The target was phospholipase D from Bacillaceae.

Target sequence: MELLTAAGFTLIAGAVSYVAYRKYQAISEKSTDYIFSRSNRSPKEELLQIINETNHTLDVAVFILTEEDFVTHICKASKRGVHVRVLTDDNQVKTLSKQTANVHRLLHCGVPIKVNNHEGIMHLKMMIADQKVITAGSYNFTYSAEHRNDELIVIMRDRKMAQEWTKVFNAKWKDSRNYKSYHLLPGKKYA

Starting minibinder sequence: EDEILNDLNDMLAQLNMQIHDAKDAAKKSGDPDNDPTTKALRRALKAVAQADKDYLKMKAKKKQ

Here is the predicted structure of the unmutated complex.
């Protein structure tokens, strides 16, 4: 009957509209969280959880990288097939023995490293996971950031903003004048 | 876990930042690398970098 056919078409159109709405809502959904160090929450645990949950891409820009657990978890992400990129500060890599060792560990895991090649410093402390989760704040990847200092991280689950920040990261990554690839020297041992 | 190594690397990081800030402050002089504060901080950086190297050598010897 035409009424049953019309009701069937209306239900199908309604279901398609509802699925499209739920898809749009999920894509548009946003949240902001923040964690202060020296509190009942651990910034380190939250940052490591974000790394562990990453499935596709992980962009990291960090000024000081002396804490080994971050390197261990980033290497695990790379071994899972996550496409990881790390941008850090040239002077810190050159002078901090722990950062040199950690950058070398990341290179051995297949993680490409770039450092700044400009007059300033690479002072960012941020991650972009799967182009949908951003972290930012004062927290360097260090023992002191977790155990000694007052620090703040902000976690933003915002796909539009994460895609915008990814464009900024890409622009830096592709700028071979102001950022250079870090390489191990072939056949040399560092003393 | 190795607090001495952590502290040495923290000192190096802090000295790098202090050198950066001293050079920025001396920018108007036209020769930020010869500024007395920058020079003093670079000497401190070299001393702490040497202590870091010496500590790592001592650790490597003890593992043998």
């Amino acid at each position: 009957m035409e009424l049953l056919t019309a009701a069937g078409f209306t239900l199908i159109a309604g279901a398609v509209s509802y699925v499209a709405y739920r898809k749009y809502q999920a894509i548009s959904e946003k949240s902001t969280d923040y964690i202060f160090s020296r509190s009942n929450r651990s910034p380190k645990e939250e940052l490591l959880q974000i790394i562990n949950e990453t499935n596709h891409t992980l962009d990291v820009a960090v000024f000081i990288l002396t804490e080994e657990d971050f390197v261990t978890h980033i290497c695990k992400a790379s071994k899972r097939g996550v496409h990881v990129r790390v941008l850090t500060d040239d002077n810190q890599v050159k002078t901090l023995s722990k950062q040199t060792a950690n950058v070398h560990r990341l290179l051995h895991c297949g993680v490409p490293i770039k450092v700044n090649n400009h007059e300033g410093i690479m002072h960012l402390k941020m991650m972009i996971a799967d182009q949908k989760v951003i972290t930012a704040g004062s927290y360097n990847f260090t023992y002191s950031a977790e155990h000694r200092n007052d620090e703040l991280i902000v976690i933003m689950r915002d796909r539009k903003m994460a895609q915008e920040w990814t464009k900024v990261f890409n622009a830096k990554w592709k700028d071979s004048r102001n950022y250079k690839s870090y390489h191990l020297l072939p056949g040399k041992k560092y003393a | 876990e190795d607090e001495i190594l952590n502290d040495l690397n923290d000192m190096l990081a802090q000295l790098n930042m202090q050198i950066h800030d001293a050079k920025d402050a001396a920018k108007k002089s036209g020769d930020p690398d010869n500024d007395p504060t920058t020079k003093a901080l670079r000497r401190a950086l070299k001393a702490v970098a040497q202590a870091d190297k010496d500590y790592l050598k001592m650790k490597a010897k003890k593992k043998q």

All structures and binding effects described here were predicted by computation, not measured in the laboratory.

The Leu12→Lys mutant looked like a worse binder than its parent, the starting design, in the predictions. Neither had a reliably modelled position on the target, so contacts could not explain the cost of this added charge in the binder's first helix. Leu12 was kept.

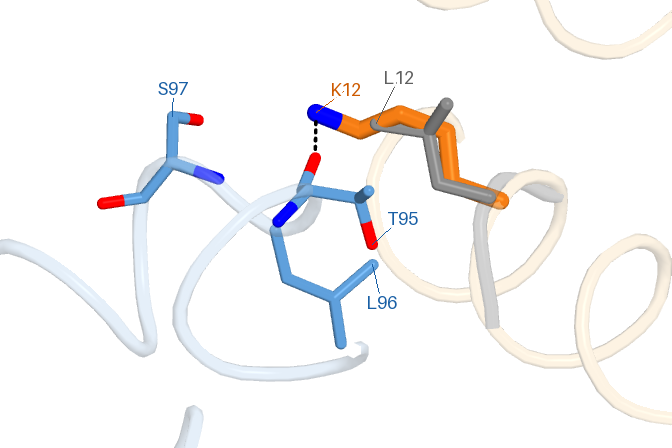
Leu12→Lys beside target Thr95, Leu96 and Ser97, with the old side chain in gray, the new one in orange and target residues in blue. These views use one predicted model apiece and draw its polar contacts as dashes; the text follows the consensus of the predictions, so the two can differ.

Asn9→Leu with Leu56→Ser was predicted to weaken binding. The pair made a polar site in the first helix hydrophobic and did the reverse in the second. The binder's placement remained uncertain, leaving no structural explanation, and both mutations were dropped.

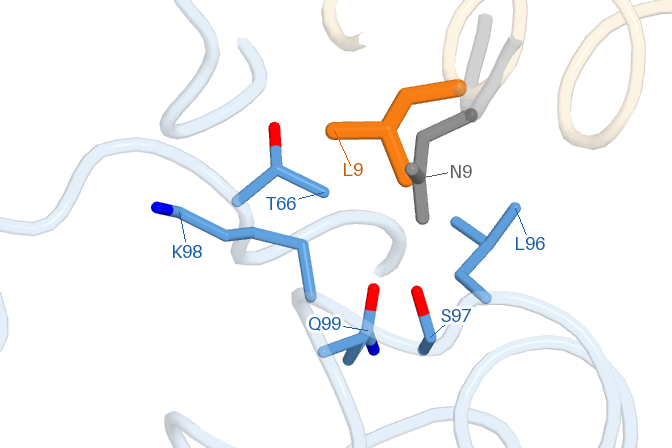
Asn9→Leu with target Thr66, Leu96, Ser97, Lys98 and Gln99.

In the mutant combining Asn9→Tyr, Asp10→Leu, Asn16→Leu and Asp52→Arg, interaction with the target was predicted to be disfavored. Three small polar side chains in the first helix became bulkier and more hydrophobic, and a charge in the second was reversed. No dependable contacts were available to interpret, and the parent was retained.

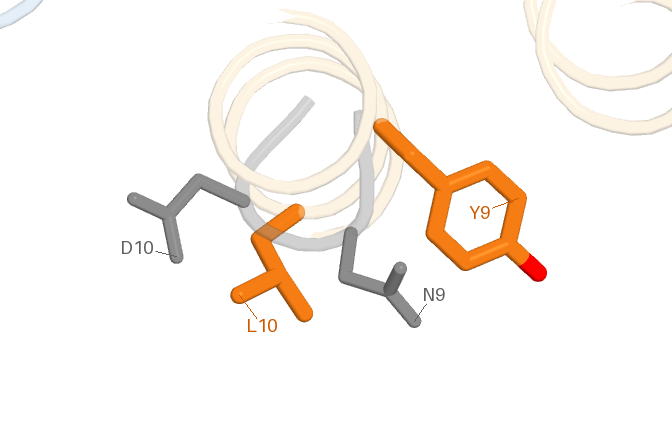
Asn9→Tyr and Asp10→Leu, with the parent superimposed on the mutant and no target residue near enough to draw.

Swapping in Asp52→Gln was expected to give a weaker binder. The mutation removed a negative charge from the second helix while keeping the site polar. With no settled binding mode before or after, the cause was unclear. Asp52 stayed.

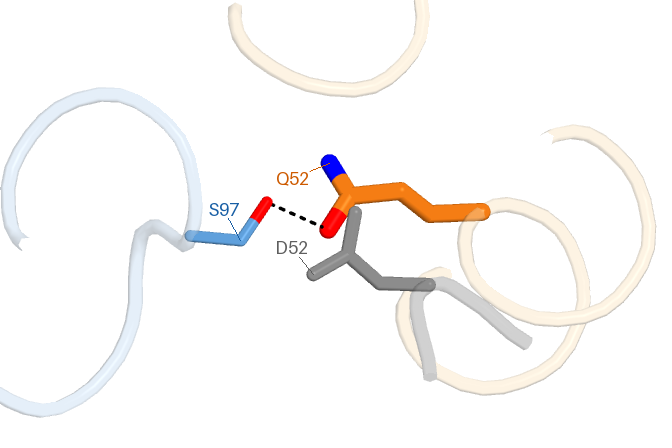
Asp52→Gln beside target Ser97.

Ala49→Met was evaluated for its effect on binding, and the prediction was favorable. The binder now took up a well-defined position, with Met49 of its second helix resting against target Thr95. The long, flexible methionine probably reached surface that alanine's methyl group could not cover. This mutant became the parent.

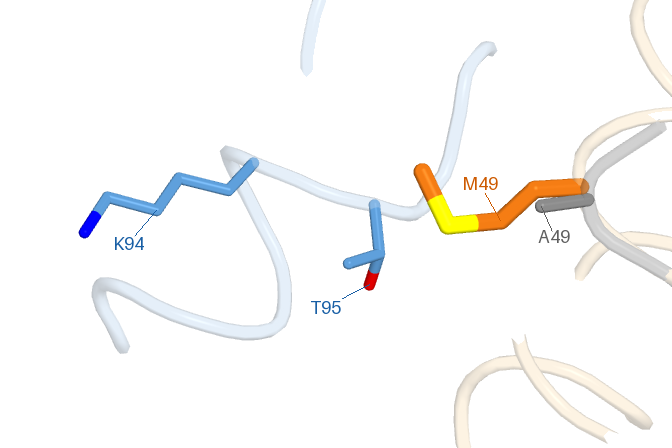
Ala49→Met with target Lys94 and Thr95.

The mutant carrying Glu1→Pro and Leu56→His looked like a far worse binder than the parent when modelled. In the parent, Glu1 of the N-terminal loop lay against target Tyr143, while Leu56 of the second helix only grazed target Ser97. The mutant could no longer be placed reliably. Either the rigid proline or the more polar histidine could have been responsible, and neither was kept.

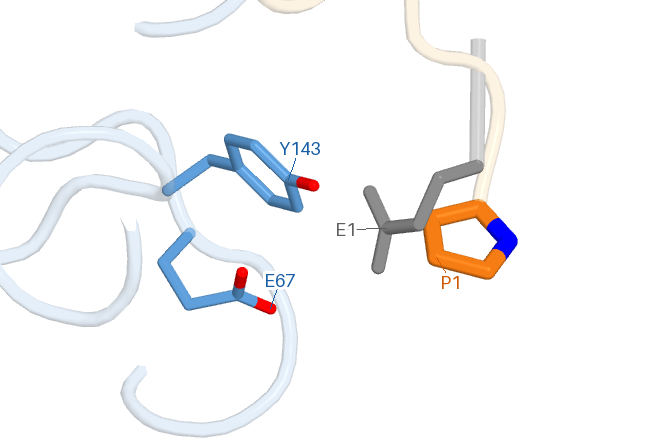
Glu1→Pro with target Glu67 and Tyr143.

Leu5→Glu with Leu12→Gln greatly weakened predicted binding. Both leucines lay in the first helix, Leu5 against target Lys98 and Leu12 against target Leu96. With polar side chains in their place, the defined binding mode disappeared. Loss of hydrophobic packing was a plausible cause, consistent with the earlier lysine at position 12, although the two mutations were not separated. The parent stood.

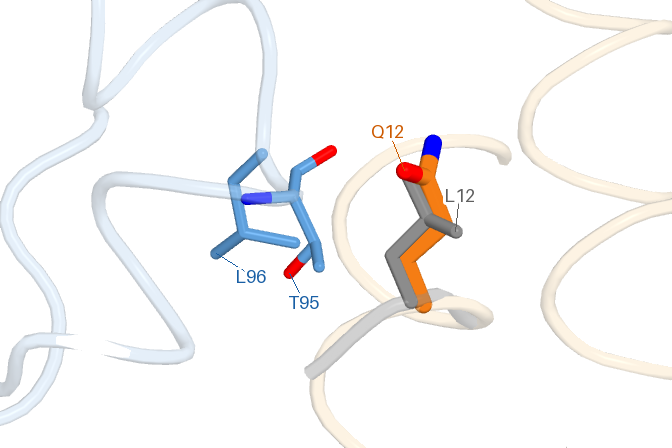
Leu12→Gln beside target Thr95 and Leu96.

With Asn9→Glu and Asn16→His, the computed interaction was strongly disfavored. In the parent's first helix, Asn9 sat against target Leu96 and Lys98, hydrogen bonding to the backbone of Ser97 and Lys98 and to the Ser97 side chain. Binder Asn16 hydrogen bonded to target Gln92 and Thr95. The mutant had no dependable placement and was discarded. A compact amide can both donate and accept hydrogen bonds, and a longer carboxylate or a ring may have failed to reproduce that geometry.

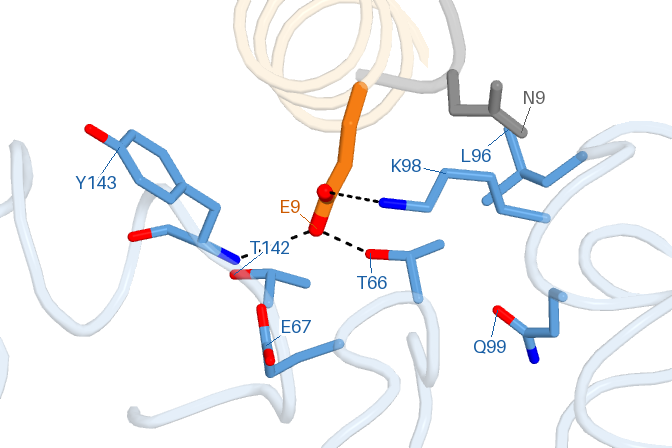
Asn9→Glu among target residues including Thr66, Leu96, Lys98 and Gln99.

Introducing Glu3→Leu and Asp10→Glu into the first helix gave a stronger predicted binder. Glu3 had only brushed target Tyr143 and Arg148, whereas Leu3 packed against Tyr143, as binder Asn6 now did too. Glu10 preserved the aspartate's hydrogen bond to target Ser144 and added one to that residue's backbone. Better coverage of the tyrosine, the longer reach of glutamate or both could have accounted for the gain. Both mutations were carried forward.

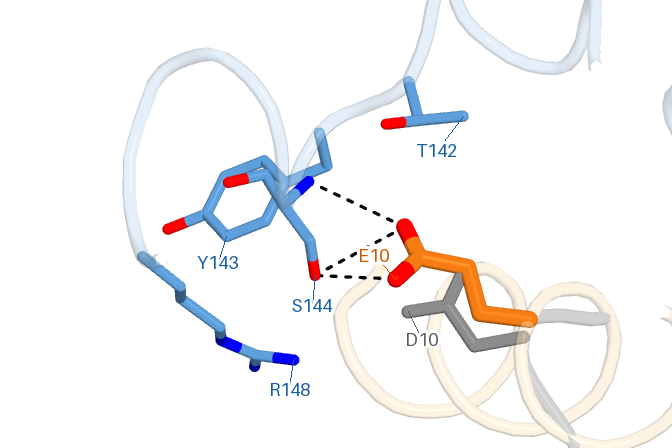
Asp10→Glu with target Thr142, Tyr143, Ser144 and Arg148.

Glu10→Leu was assessed alone, and its computed effect on binding was unfavorable. Leucine made only marginal contact with target Ser144, and the hydrogen bonds were lost, along with the packing of binder Asn6 against target Tyr143. This suggested that the site needed a hydrogen-bond acceptor more than nonpolar bulk. Glu10 was retained.

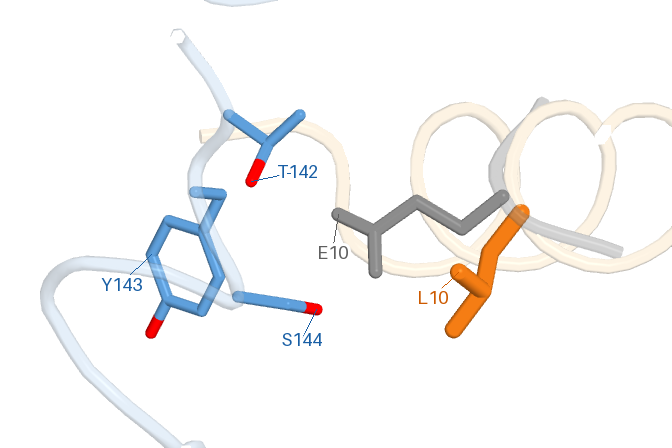
Glu10→Leu with target Thr142, Tyr143 and Ser144.

The Glu1→Asp mutant was modelled as neither a better nor a worse binder than the parent. Glu1 had packed against target Tyr143 and formed a salt bridge with target Lys98, but also lay near the like-charged target Glu67. The shorter aspartate kept only a faint contact with Tyr143, so lost attraction and relieved repulsion may have cancelled. The parent was unchanged.

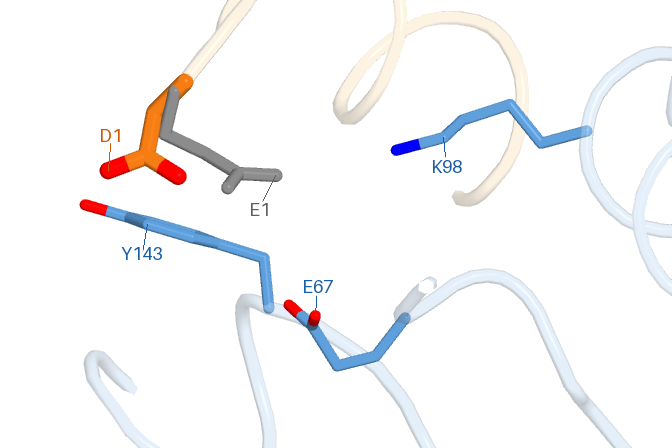
Glu1→Asp with target Glu67, Lys98 and Tyr143.

Leu12→Met with Met17→Leu strengthened predicted binding. In the first helix, Met12 maintained the hydrophobic contact with target Leu96, while Leu17 touched target Phe63 and Ile121 more lightly than methionine had. Binder Glu10 gained a hydrogen bond to the backbone of target Tyr143. Contacts at the mutated sites did not explain the improvement, which may have reflected a small shift of the helix. The double mutant became the parent.

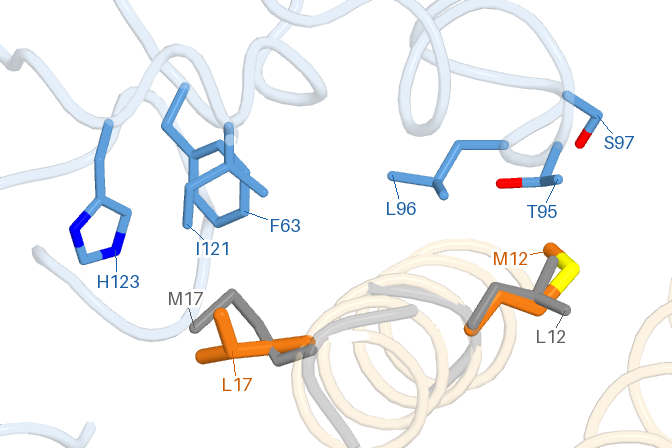
Leu12→Met and Met17→Leu among target residues including Phe63, Thr95, Leu96 and Ile121.

In the mutant bearing Leu5→Gly and Asp24→Gln, interaction with the target was predicted to be favored. Near the start of the first helix, glycine gave up most of the leucine's packing against target Lys98. That lysine gained a salt bridge with binder Asp2 and lost a hydrogen bond with binder Asn6, and the bond from binder Glu10 to the target Tyr143 backbone also lapsed. Farther along, Gln24 just reached target Glu119, where aspartate had made no consistent contact. The new ion pair, or less negative charge near Glu119, may have outweighed the losses. Both mutations were kept.

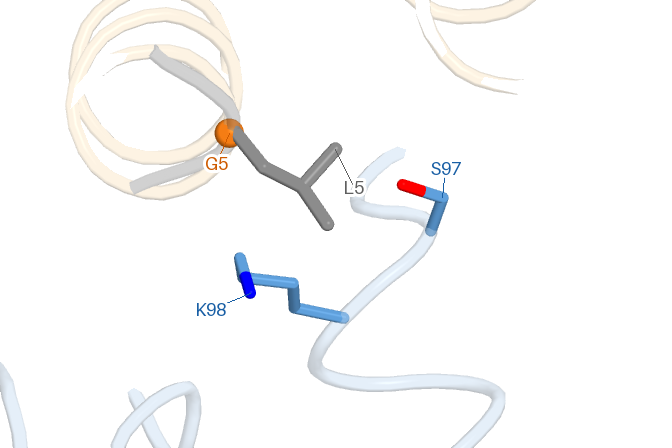
Leu5→Gly beside target Ser97 and Lys98.

Swapping in Asn6→Phe and Glu10→Met was expected to leave a much weaker binder. In the first helix, Phe6 retained contact with target Tyr143 and added packing against target Lys98. Met10 lay against target Ile64 and Thr142 instead of hydrogen bonding to Ser144. The extra nonpolar contact apparently did not replace those bonds, in line with Glu10→Leu, though the bulky phenylalanine may also have contributed. Neither was adopted.

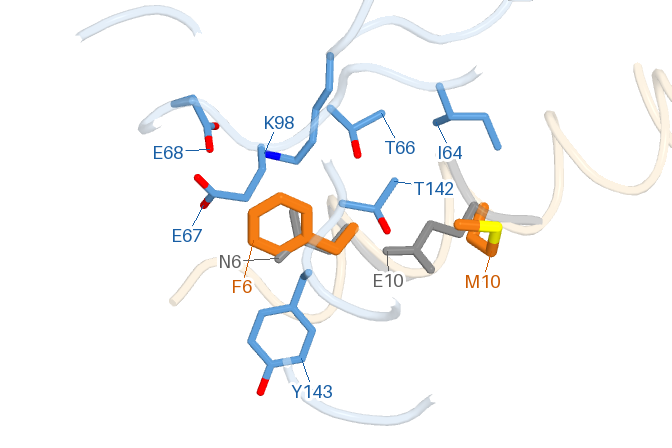
Glu10→Met and Asn6→Phe among target residues including Ile64, Lys98, Thr142 and Tyr143.

Glu1→Arg was evaluated, and the predicted effect on binding was unfavorable. Arginine still lay against target Tyr143 and turned the repulsion from target Glu67 into a salt bridge. However, it approached the positive target Lys44, and the distant salt bridge between binder Lys27 and target Glu119 was lost. These costs seemed to exceed the local gain, and Glu1 stayed.

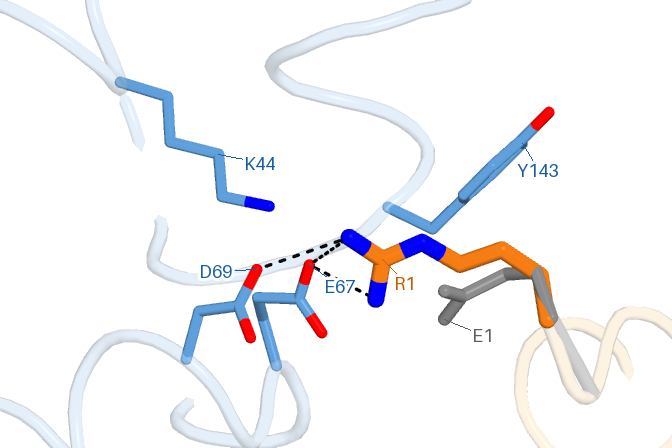
Glu1→Arg with target Lys44, Glu67, Asp69 and Tyr143.

The mutant combining Asn6→His, Arg42→Lys, Ala44→Gln and Lys63→Ala looked like a better binder than the parent in the predictions. His6 packed against both Lys98 and Tyr143 of the target, whereas asparagine had engaged only Tyr143. The other three sites, all in the second helix, made no persistent target contact before or after. Histidine thus offered the most visible explanation, but its effect was not isolated from possible changes in helix stability. All four mutations entered the parent.

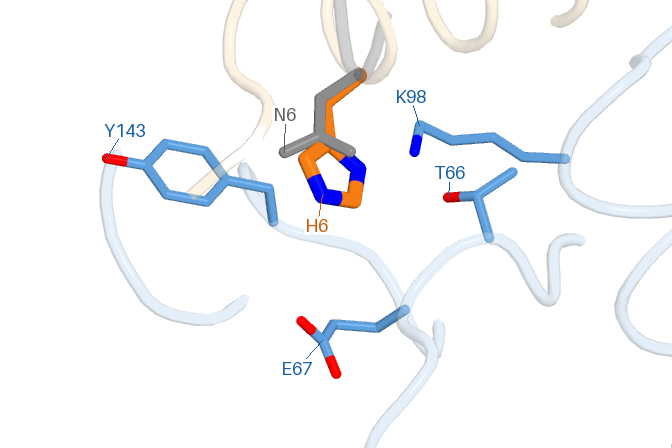
Asn6→His with target Thr66, Glu67, Lys98 and Tyr143.

Together, Gly5→Ser, His6→Lys, Asp7→Tyr and Glu10→Leu sharply weakened computed binding. Gly5 had scarcely touched target Lys98, but its first-helix neighbors did more: His6 packed against target Lys98 and Tyr143, Asp7 formed a salt bridge with target Arg148, and Glu10 hydrogen bonded to target Ser144. The mutant lacked a defined binding mode, plausibly because both carboxylates were removed and a positive charge was placed near Lys98. It was set aside.

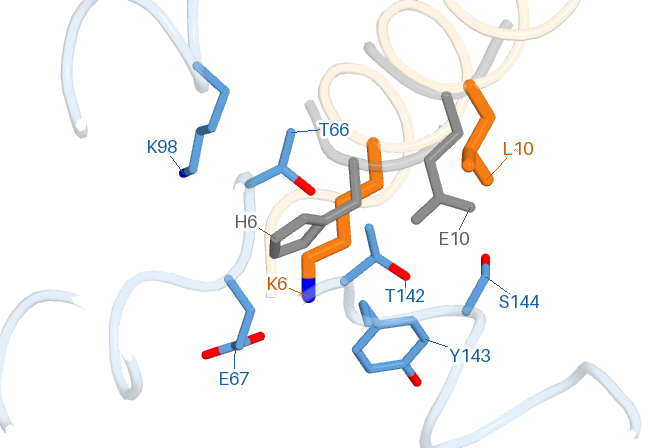
His6→Lys and Glu10→Leu among target residues including Lys98, Tyr143 and Ser144.

With Leu3→Arg and Asn9→Tyr in the first helix, the modelled interaction was heavily disfavored. In the parent, Leu3 covered target Tyr143 and Asn9 hydrogen bonded to target Ser97 and the Lys98 backbone, whereas the mutant's position on the target was uncertain. Tyrosine was probably too large for the asparagine's site, and arginine may have suited Tyr143 less well than leucine. The parent was kept.

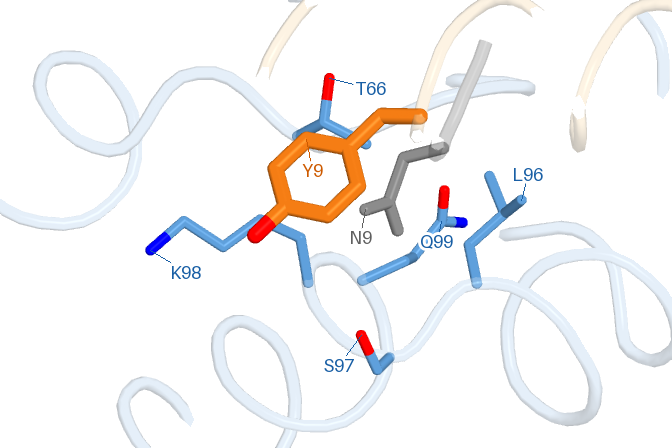
Asn9→Tyr with target Thr66, Leu96, Ser97, Lys98 and Gln99.

The best design overall carried Glu3→Leu, Leu5→Gly, Asn6→His, Asp10→Glu, Leu12→Met, Met17→Leu, Asp24→Gln, Arg42→Lys, Ala44→Gln, Ala49→Met and Lys63→Ala. It was predicted to bind far better than the starting design, through a confidently modelled interface.

Final sequence: EDLIGHDLNEMMAQLNLQIHDAKQAAKKSGDPDNDPTTKALKRQLKAVMQADKDYLKMKAKKAQ

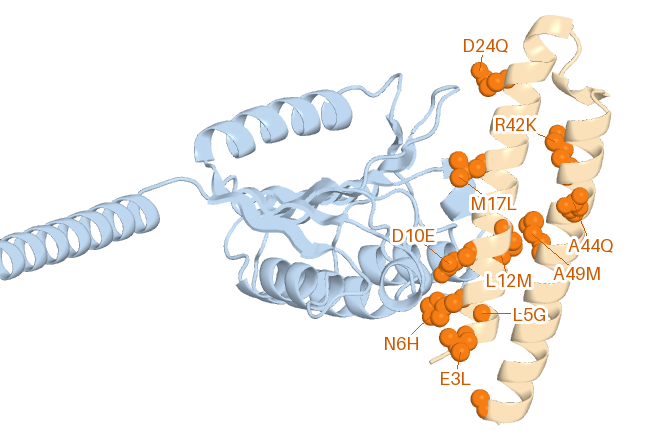
The final complex, with the target in pale blue, the binder in pale orange and side chains that differ from the start as orange spheres.

The predictions favored a binder whose first helix combined well-placed polar groups with nonpolar packing. Glutamate was preferred at position 10, bonding to the side chain and backbone of target Ser144. Asn9 bonded to target Ser97 and Lys98, and Asn16 to target Gln92 and Thr95. Every mutant replacing either asparagine fared worse, although neither was changed alone. Binder Asp2, Asp7 and Lys27 supplied complementary charges for target Lys98, Arg148 and Glu119, respectively.

For packing, the models favored methionine at position 49 against target Thr95, the only gain traced to a single mutation, and leucine or methionine at position 12 against target Leu96. Binder Leu3 and His6 covered target Tyr143. In the final interface, binder Ala13, Leu17, His20 and Leu45 also met target Ile64, Phe63, Ile121 and Thr95, respectively, and binder Asp52 hydrogen bonded to target Ser97.

Single mutations argued against leucine at binder position 10 and arginine at position 1 and, without a reliable structure to explain them, against lysine at 12 and glutamine at 52. Combined mutations cautioned against larger side chains at 9 and 16 and against replacing Leu56. Above all, the predictions favored preserving the hydrogen bonds to target Ser97 and Ser144 over trading them for hydrophobic bulk.